# Nanobody Substitutions Against an NlpC/P60 Domain-Containing Protein

The target is an NlpC/P60 domain-containing protein from Gammaproteobacteria.

Target sequence: MAHWSEKYVGLPYVEGEMDCAGLAREVQRREFGRVIDLPSERAPGLRGLHRQIEALKTTYATPTGSPQDGDGVLMVSRGALDHIGIYCDIGGEPWVLHAMRGCAQVCLHRLRDLDGLNLTVEGFYQWLEN

Starting nanobody, numbered sequentially along the chain: QVQLQESGGGLVQAGGSLRLSCAASAALSSFYIVGWYRQAPGKERAAAAAASLSGKTNAADSVKGRFTISRDNAKNTVYLQMNSLKPEDTAVYYCAAIDDDPVLRVYWGQGTQVTVSS

Backbone model:
């Protein structure tokens, strides 16, 4: 039985289009019937990026300790907030679907394998409905 | 049904250049994103470069600075300029077009072989 995430794996990464925000918008709309007005561009600079991520955490989502299929996954690289993915429960195992600039595509990884990508989960977030 | 046909592959020595072409049977302006993927022996197919309808582009870190994607909407053709080729660039290269309306759909070409000799 195919998981809904499979259709997104391998989609090409393009900033402002299929990036972390673009992926989240499309998944929520297509799979969960939610409209989420996430910004299309990364804010410039460390302070700008920090403020953008802070806004995502409070405007569009609320923290959860018990993530479910479709919830947000906020990830950190080298001590800095890096990007957001989508939680996927596949066969009872936690995965993240995320758009990765460096490998130029949407990828699906087990949460336990994120260390090998130099990524650490900051937290899980339930999307707020419009 | 959209058809994509790649051309321009072949054998080239390391350090050389190739330009791949992908002719589409539908207007390129009808696609959300067009891209080039590659599948090296024993590996999964992976994105190499992509271009959006608005002209934004991206390339995988492994080819950034060496590969440039471009599009000619008048000719319905997507190009991949590959410079400073390395043996690890040896792969079958596939053109892809992504349509997201009304459903998410990916159209694939048949692939063209690129072989880089040392």
């Amino acid at each position: 039985m195919a998981h809904w995430s499979e259709k997104y794996v391998g989609l090409p990464y393009v900033e402002g289009e299929m990036d972390c925000a673009g992926l989240a918008r499309e998944v929520q709309r297509r799979e969960f019937g939610r409209v989420i007005d996430l910004p299309s561009e990364r804010a410039p600079g460390l302070r700008g990026l920090h403020r953008q991520i802070e806004a995502l955490k409070t405007t569009y989502a609320t923290p959860t300790g018990s993530p479910q299929d479709g919830d947000g996954v906020l990830m950190v690289s080298r001590g800095a907030l890096d990007h957001i993915g989508i939680y996927c429960d596949i066969g009872g195992e936690p995965w993240v679907l995320h758009a990765m600039r460096g490998c130029a595509q949407v990828c699906l990884h087990r949460l336990r394998d994120l260390d090998g990508l130099n990524l650490t989960v900051e937290g899980f977030y339930q999307w707020l409905e419009n | 049904q959209v058809q994509l046909q790649e051309s321009g592959g072949g054998l080239v020595q390391a350090g050389g250049s190739l330009r791949l072409s992908c002719a589409a049977s539908a207007a390129l302006s009808s696609f959300y994103i067009v891209g080039w993927y590659r599948q090296a022996p024993g590996k999964e197919r992976a994105a190499a470069a992509a271009a959006s309808l608005s002209g934004k582009t991206n390339a995988a870190d492994s080819v950034k600075g060496r590969f440039t994607i471009s599009r000619d909407n008048a000719k319905n053709t997507v190009y991949l300029q590959m410079n400073s080729l390395k043996p690890e660039d040896t792969a079958v290269y596939y053109c892809a077009a992504i349509d997201d309306d009304p459903v998410l759909r990916v159209y694939w070409g048949q692939g063209t072989q690129v072989t880089v000799s040392s």

All structures and binding outcomes here are computed rather than measured.

## 1. T57I/N58S

Both substitutions lie in CDR2. Thr57 grazes target Val14, while Asn58 packs against target Tyr13 and hydrogen-bonds to the backbones of Tyr13 and Arg101. Predicted affinity falls sharply relative to the parent, the best design so far. Ile57 finds no steady contact, and Ser58 holds Tyr13 but loses Arg101. Serine may be too short to bridge the two, although either substitution could be responsible.

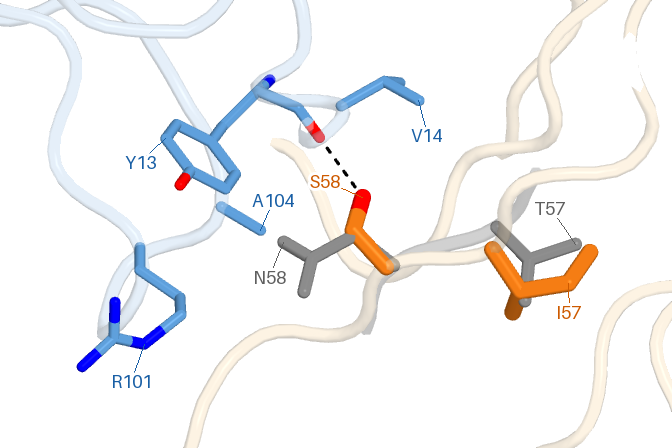
N58S and T57I near target Tyr13, Val14 and Arg101, with old side chains gray, new ones orange and target residues blue. Dashes in these pictures mark polar contacts in a single prediction; only those that persist from model to model count as bonds in the text.

## 2. Y32F/D99T/V103P/L104I

In CDR1, Tyr32 hydrogen-bonds to the backbone of target Glu17 and Met18. In CDR3, Asp99 has no steady partner, Val103 brushes target Arg30, and Leu104 packs against target Lys7, Tyr8 and Leu11. This variant is predicted to bind much more weakly than the parent. It cannot be placed reliably on the target, so any cost of removing the tyrosine hydroxyl or stiffening CDR3 with proline remains conjecture.

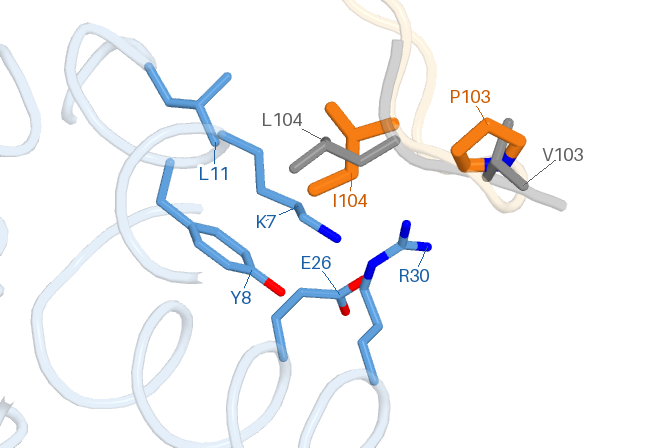
L104I and V103P beside target Lys7, Tyr8, Leu11 and Arg30.

## 3. Y32W/A50P

Tyr32 bonds to the target loop at Glu17 and Met18, and CDR2 Ala50 rests on Pro12 of the same loop. The variant looks like a far worse binder in the prediction, and no dependable complex emerges. Tryptophan adds bulk without a hydroxyl, while proline may distort the nanobody's backbone.

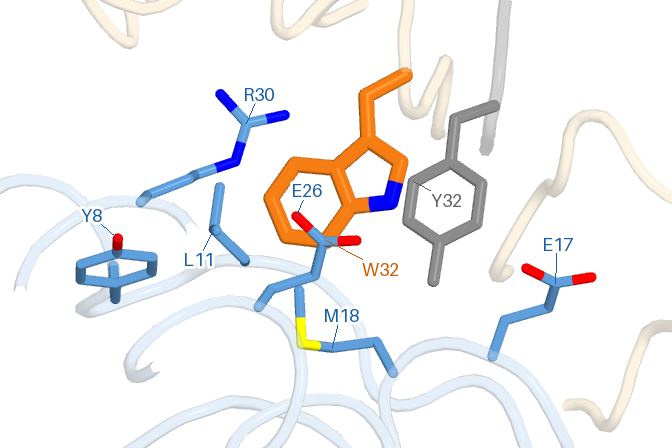
Y32W with target Glu17, Met18, Glu26 and Arg30.

## 4. Y32F/A50L/I98V/L104P

Besides Tyr32 and its backbone bonds, this variant alters three nonpolar contacts: Ala50 on target Pro12, CDR3 Ile98 on Leu11 and Pro12, and Leu104 on Lys7, Tyr8 and Leu11. Modelled binding deteriorates greatly, and the binding geometry is uncertain. Leucine could crowd Pro12, while the smaller CDR3 side chains could leave gaps.

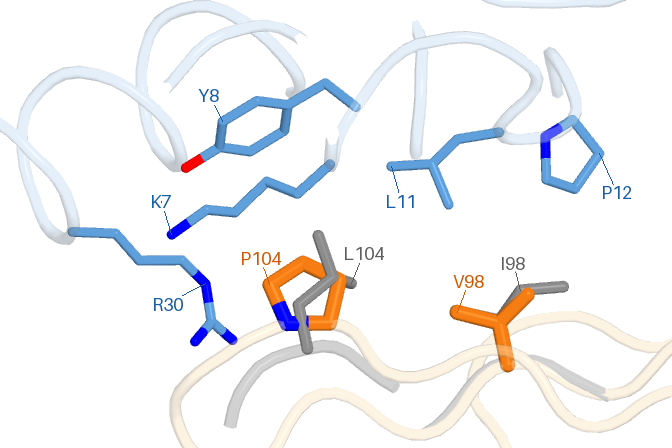
L104P and I98V, overlaid on the parent's pose near target Tyr8, Leu11 and Pro12.

## 5. D100N/R105T

In CDR3, Asp100 bonds through its backbone to target Arg30, but its carboxylate lies near the like-charged target Glu26. Arg105 has no steady contact. With these substitutions, binding is predicted to be better, and the variant becomes the parent.

Asn100 retains the backbone bond, and Thr105 remains uninvolved. Elsewhere, framework Tyr37 gains packing on target Pro12, while CDR2 Ser54 loses its bond to target Glu17. Replacing an acid with a similarly shaped amide probably relieves repulsion from Glu26, though R105T may also contribute.

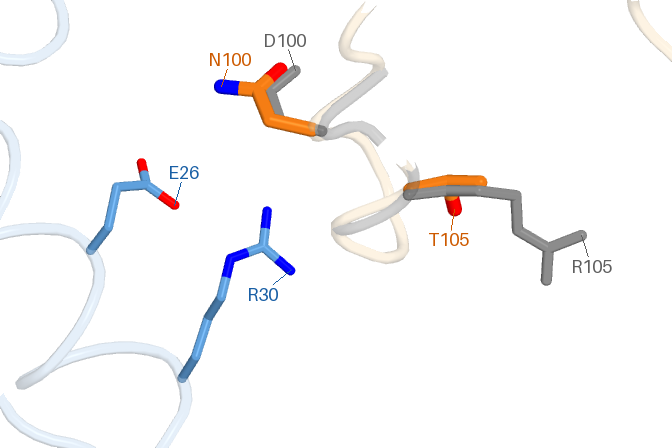
D100N and R105T with target Glu26 and Arg30.

## 6. Y32P/N58D/I98V/N100D

Tyr32 bonds to the backbone of target Glu17 and Met18, and Asn58 to that of Tyr13 and Arg101. Ile98 covers target Leu11 and Pro12, and Asn100 holds Arg30 through its backbone. Computed affinity drops steeply relative to the parent, with no trustworthy pose. Losing the aromatic ring and restoring the acid at position 100 are both plausible causes.

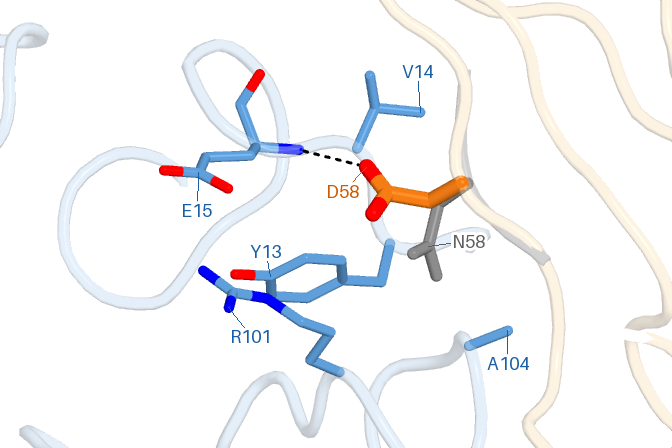
N58D among target Tyr13, Val14, Glu15 and Arg101.

## 7. Y32F/N58D

Both Tyr32 and Asn58 hydrogen-bond to the target backbone, at Glu17 and Met18 and at Tyr13 and Arg101, respectively. This variant is expected to bind more weakly than the parent.

Phe32 packs on Glu17 and Met18 but has no hydroxyl to bond with. Asp58 forms a salt bridge with Arg101 and a bond to the backbone of target Glu15, at the price of approaching that residue's negative charge. Ser54 regains its bond to Glu17, while framework Asp61 loses target Gly102. The missing hydroxyl may matter, but the pair does not isolate it.

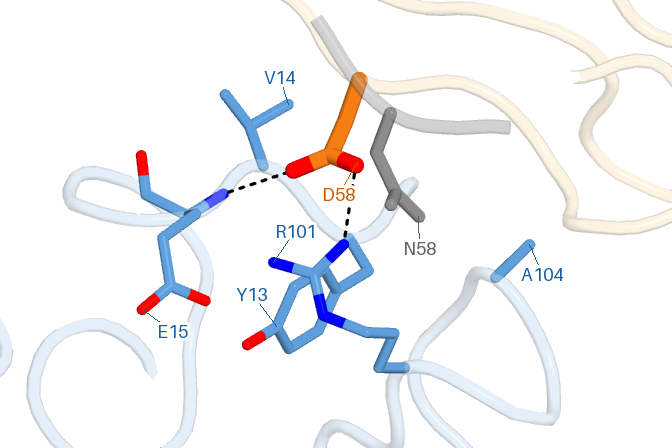
N58D with target Tyr13, Glu15 and Arg101.

## 8. S52R/S54D/I98T/L104F

In CDR2, Ser52 packs against target Glu17 and Ser54 lightly touches it. Ile98 and Leu104 cover the target patch around Leu11. The variant appears a much poorer binder in the model, and its position on the target is unresolved. Possible liabilities include an acid beside Glu17, a polar threonine on a nonpolar surface, and extra bulk at 52 and 104.

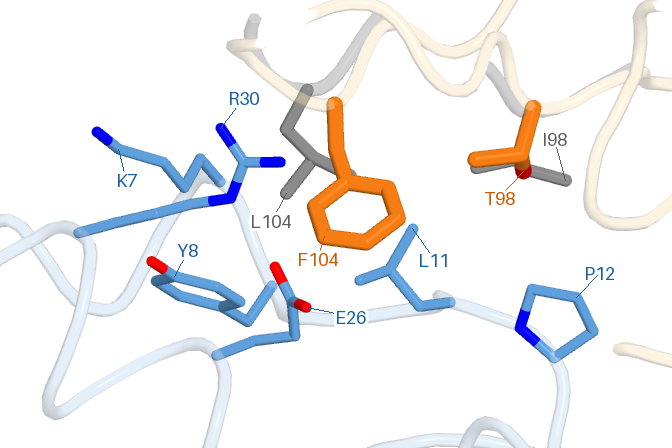
L104F and I98T, overlaid on the parent's pose near target Tyr8, Leu11 and Pro12.

## 9. S54N/P102S

Ser54 grazes target Glu17, and CDR3 Pro102 makes a backbone hydrogen bond to target Arg30. Predicted binding deteriorates. Asn54 bonds to Glu17, but Ser102 only skims target Lys7 and Arg30. Neighbouring CDR3 residues rearrange around Arg30, while Tyr32 loses its bond to target Met18 and Tyr37 leaves Pro12. These losses may outweigh the new contacts.

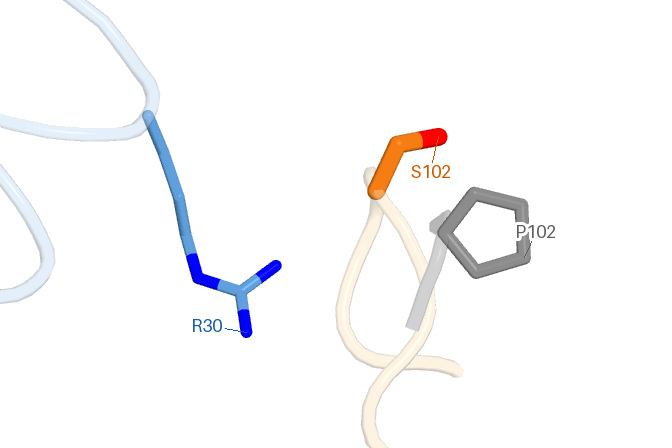
P102S beside target Arg30, with the parent overlaid on the variant's pose.

## 10. I33L/L104I

CDR1 Ile33 packs on target Pro12 and Val14, and Leu104 on target Lys7, Tyr8 and Leu11. After this exchange of isomers, binding is predicted to be better, and the variant becomes the parent. Leu33 keeps the same partners, while Ile104 trades Lys7 for target Arg30. Different branching may improve the fit, but the contacts offer no clear explanation.

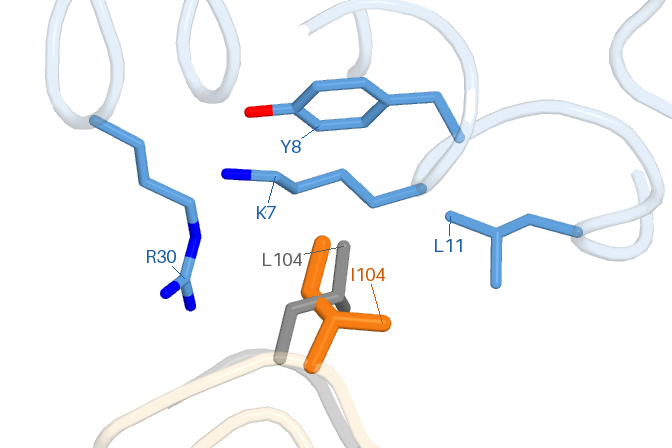
L104I with target Lys7, Tyr8, Leu11 and Arg30.

## 11. L33F/N58D/V103S/I104L

Leu33 sits on target Pro12 and Val14, and Asn58 bonds to the backbones of Tyr13 and Arg101. Val103 brushes target Arg30, and Ile104 packs on Tyr8, Leu11 and Arg30. Predicted affinity rises, and all four substitutions pass into the new parent.

Phe33 keeps Pro12 and Val14 and extends to target Glu17 and Met18. Asp58 packs on Val14 and bonds to the Glu15 backbone, despite the nearby like charge. Ser103 grazes target Lys7, and the restored Leu104 contacts Lys7, Tyr8 and Arg30. Binder residues Ser52 and Asn100 gain hydrogen bonds to Glu17 and Arg30, respectively, and Asp61 exchanges target Gly102 for a salt bridge with Arg101.

The broad ring at position 33 plausibly covers more of the target loop, though no substitution can be credited alone. Asp58 also appeared in variants predicted to bind more weakly, so it is no guarantee of improvement.

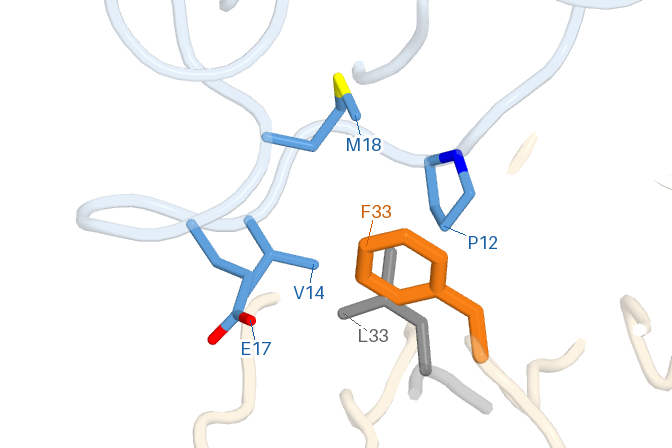
L33F against target Pro12, Val14, Glu17 and Met18.

## 12. Y32H/S103H

In the current parent, Tyr32 hydrogen-bonds to target Glu26, and Ser103 lightly touches target Lys7. This variant is computed to bind more weakly. His32 has no steady partner, and His103 only brushes target Arg30. Despite some gains elsewhere, Pro102 loses a backbone bond to Lys7 and Leu104 leaves Arg30. Histidine may lack the reach of the tyrosine hydroxyl.

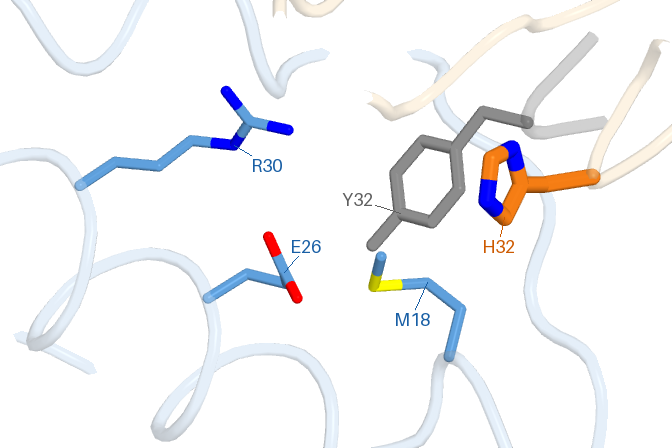
Y32H near target Met18, Glu26 and Arg30.

## 13. D101G/P102V

The binder's Asp101 and Pro102 bond through their backbones to target Arg30 and Lys7, respectively. The variant looks neither better nor worse in predicted binding, and the parent is retained. Gly101 and Val102 preserve both bonds. Main-chain contacts can survive a change of side chain, which probably explains the tolerance.

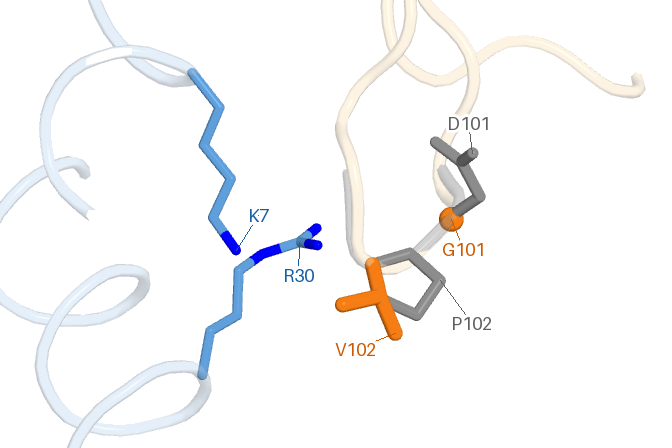
P102V and D101G with target Lys7 and Arg30.

## 14. Y32L/S54D/K56R/L104I

Tyr32 bonds to target Glu26 and Ser54 to Glu17. CDR2 Lys56 packs on target Gly16, and Leu104 on Lys7, Tyr8 and Arg30. Modelled binding deteriorates markedly.

Arg56 gains a salt bridge with Glu17 and a bond to the Gly16 backbone, and Ile104 adds target Leu11. However, Leu32 merely grazes Arg30, and Asp54 places a negative charge beside Glu17. Two lost hydrogen bonds and a new repulsion probably outweigh the gains.

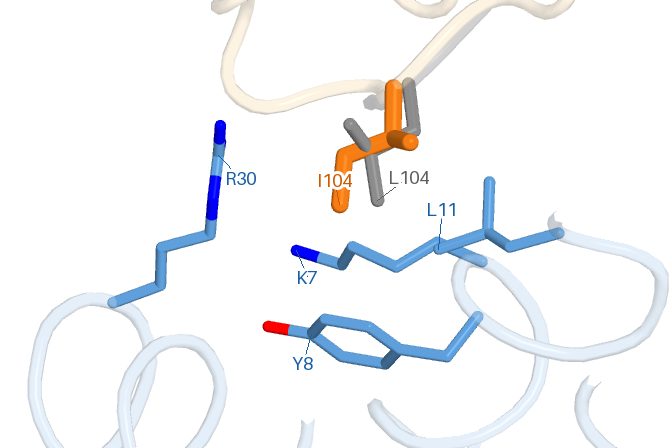
L104I among target Lys7, Tyr8, Leu11 and Arg30.

## 15. Y32R/A50K/D58S/L104A

Tyr32 bonds to target Glu26, Ala50 rests on Pro12, Asp58 contacts Val14 and Glu15, and Leu104 packs on Lys7, Tyr8 and Arg30. With these substitutions, binding is expected to be far poorer, and no reliable arrangement is found. A long, charged lysine may fit badly against Pro12, and alanine removes most of the packing surface at 104.

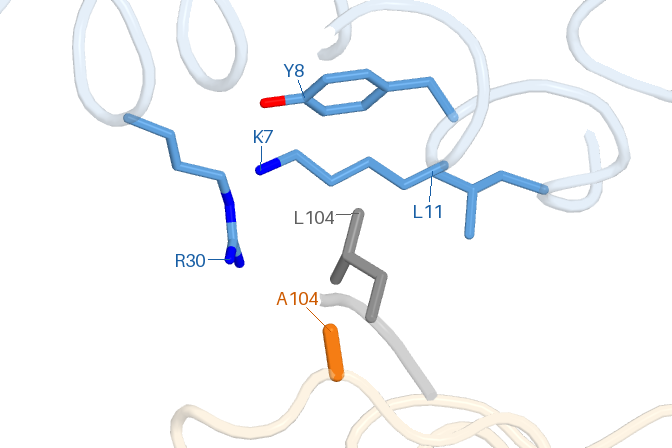
L104A, overlaid on the parent's pose near target Lys7, Tyr8 and Arg30.

## 16. S103W/L104Q

Ser103 just reaches target Lys7, while Leu104 lies against the target's helical residues Lys7, Tyr8 and Arg30. Predicted affinity falls steeply. Trp103 packs broadly on target Leu11, Met18, Glu26 and Arg30, but Gln104 keeps only a glancing contact with Arg30. The bonds from Asn100 to Arg30 and from Pro102 to Lys7 also disappear. The tryptophan may displace the loop, or glutamine may be too polar to replace leucine.

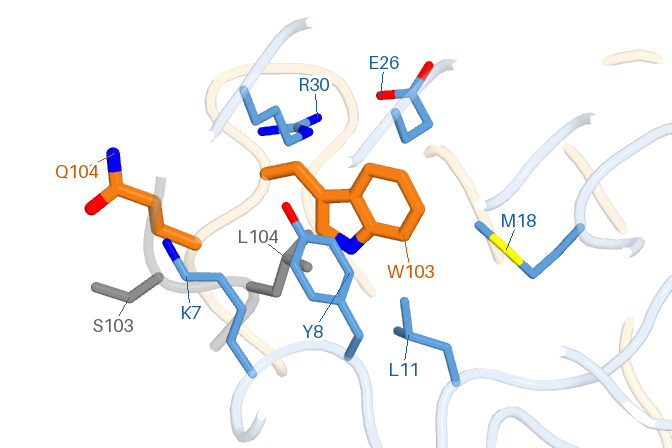
L104Q and S103W with target Tyr8, Leu11, Met18, Glu26 and Arg30.

## 17. S103Q/L104Y

Again the starting points are Ser103, grazing target Lys7, and Leu104, packed on Lys7, Tyr8 and Arg30. This variant is predicted to bind more weakly than the parent.

Gln103 makes only light contacts. Tyr104 packs on target Tyr8, Leu11 and Arg30 and bonds to Glu26. Elsewhere, Ser52 loses its bond to target Glu17, Asp61 loses its salt bridge, and Asn100 holds Arg30 through its backbone instead. Accommodating the ring may shift the binder at the expense of distant contacts.

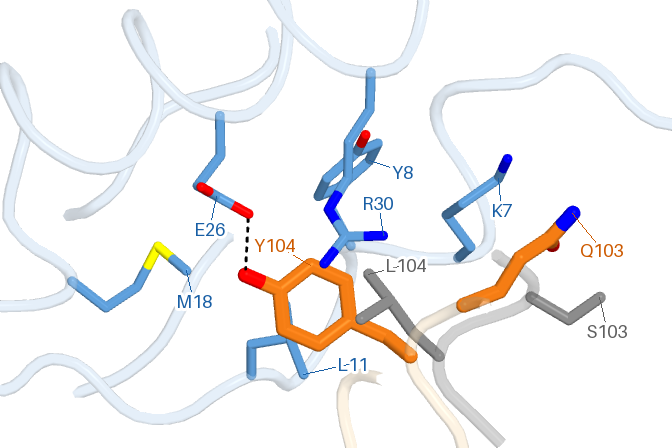
L104Y and S103Q near target Tyr8, Leu11, Glu26 and Arg30.

## 18. S52R/N100S/P102I/S103V

Ser52 bonds to and packs on target Glu17, Asn100 bonds to Arg30, the Pro102 backbone bonds to Lys7, and Ser103 grazes Lys7. The variant looks like a far worse binder in the prediction and yields no convincing pose. Arginine complements Glu17 in charge but may be too large for position 52, and Ser100 may fall short of Arg30.

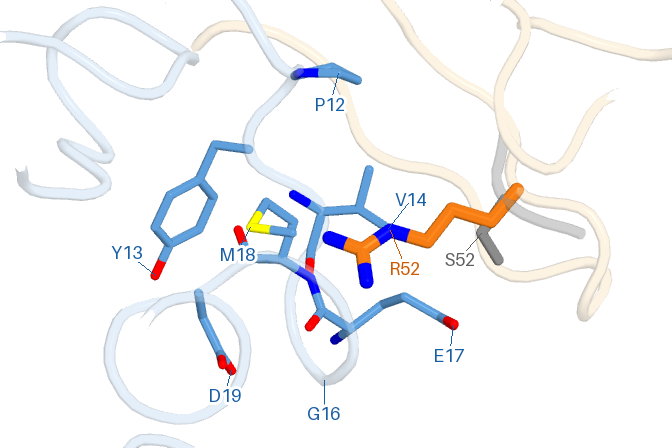
S52R, overlaid on the parent's pose near target Val14, Gly16, Glu17 and Met18.

## The final design

The best design is variant 11, which carries I33F/N58D/D100N/V103S/R105T relative to the start. It is predicted to bind far better than the starting nanobody, with a confidently modelled interface.

Final sequence: QVQLQESGGGLVQAGGSLRLSCAASAALSSFYFVGWYRQAPGKERAAAAAASLSGKTDAADSVKGRFTISRDNAKNTVYLQMNSLKPEDTAVYYCAAIDNDPSLTVYWGQGTQVTVSS

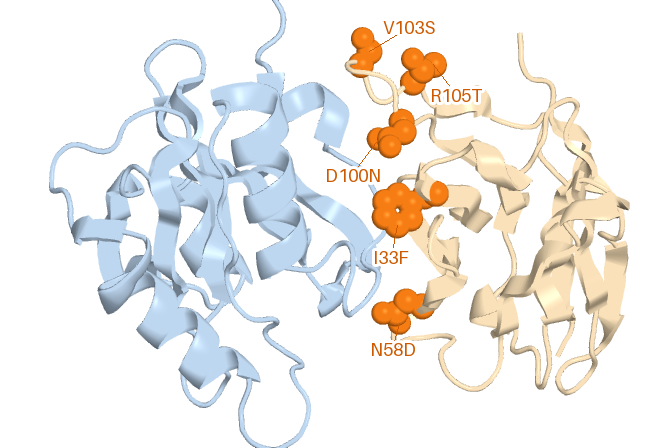
The final complex, with the target pale blue, the binder pale orange and side chains that differ from the start as orange spheres.

## What the target wants from a binder

Along the target loop from Gly10 to Met18, the predictions favor nonpolar packing bordered by hydrogen bonds. The binder's Phe33 spans Pro12, Val14, Glu17 and Met18, small Ala50 rests on Pro12, and Ile98 covers Leu11. Ser52 and Ser54 supply compact, uncharged partners for Glu17, while Tyr37 and Asp58 bond to the loop backbone. Framework Ala47 contacts target Ala104 and Gln105, and Asp61 pairs with target Arg101.

On the target's helices, the predictions favor Tyr32 reaching Glu26, neutral Asn100 bonding to Arg30, and leucine or isoleucine at 104 against Tyr8. Binder positions 101 and 102 act through their backbones and tolerate at least the glycine and valine pair.

The predictions argue against replacing Tyr32, placing acids at 54 or 100, enlarging 50 or 52, shrinking 98, and putting polar, aromatic or small residues at 104. Because every variant combines substitutions, these preferences are inferred from patterns rather than isolated effects.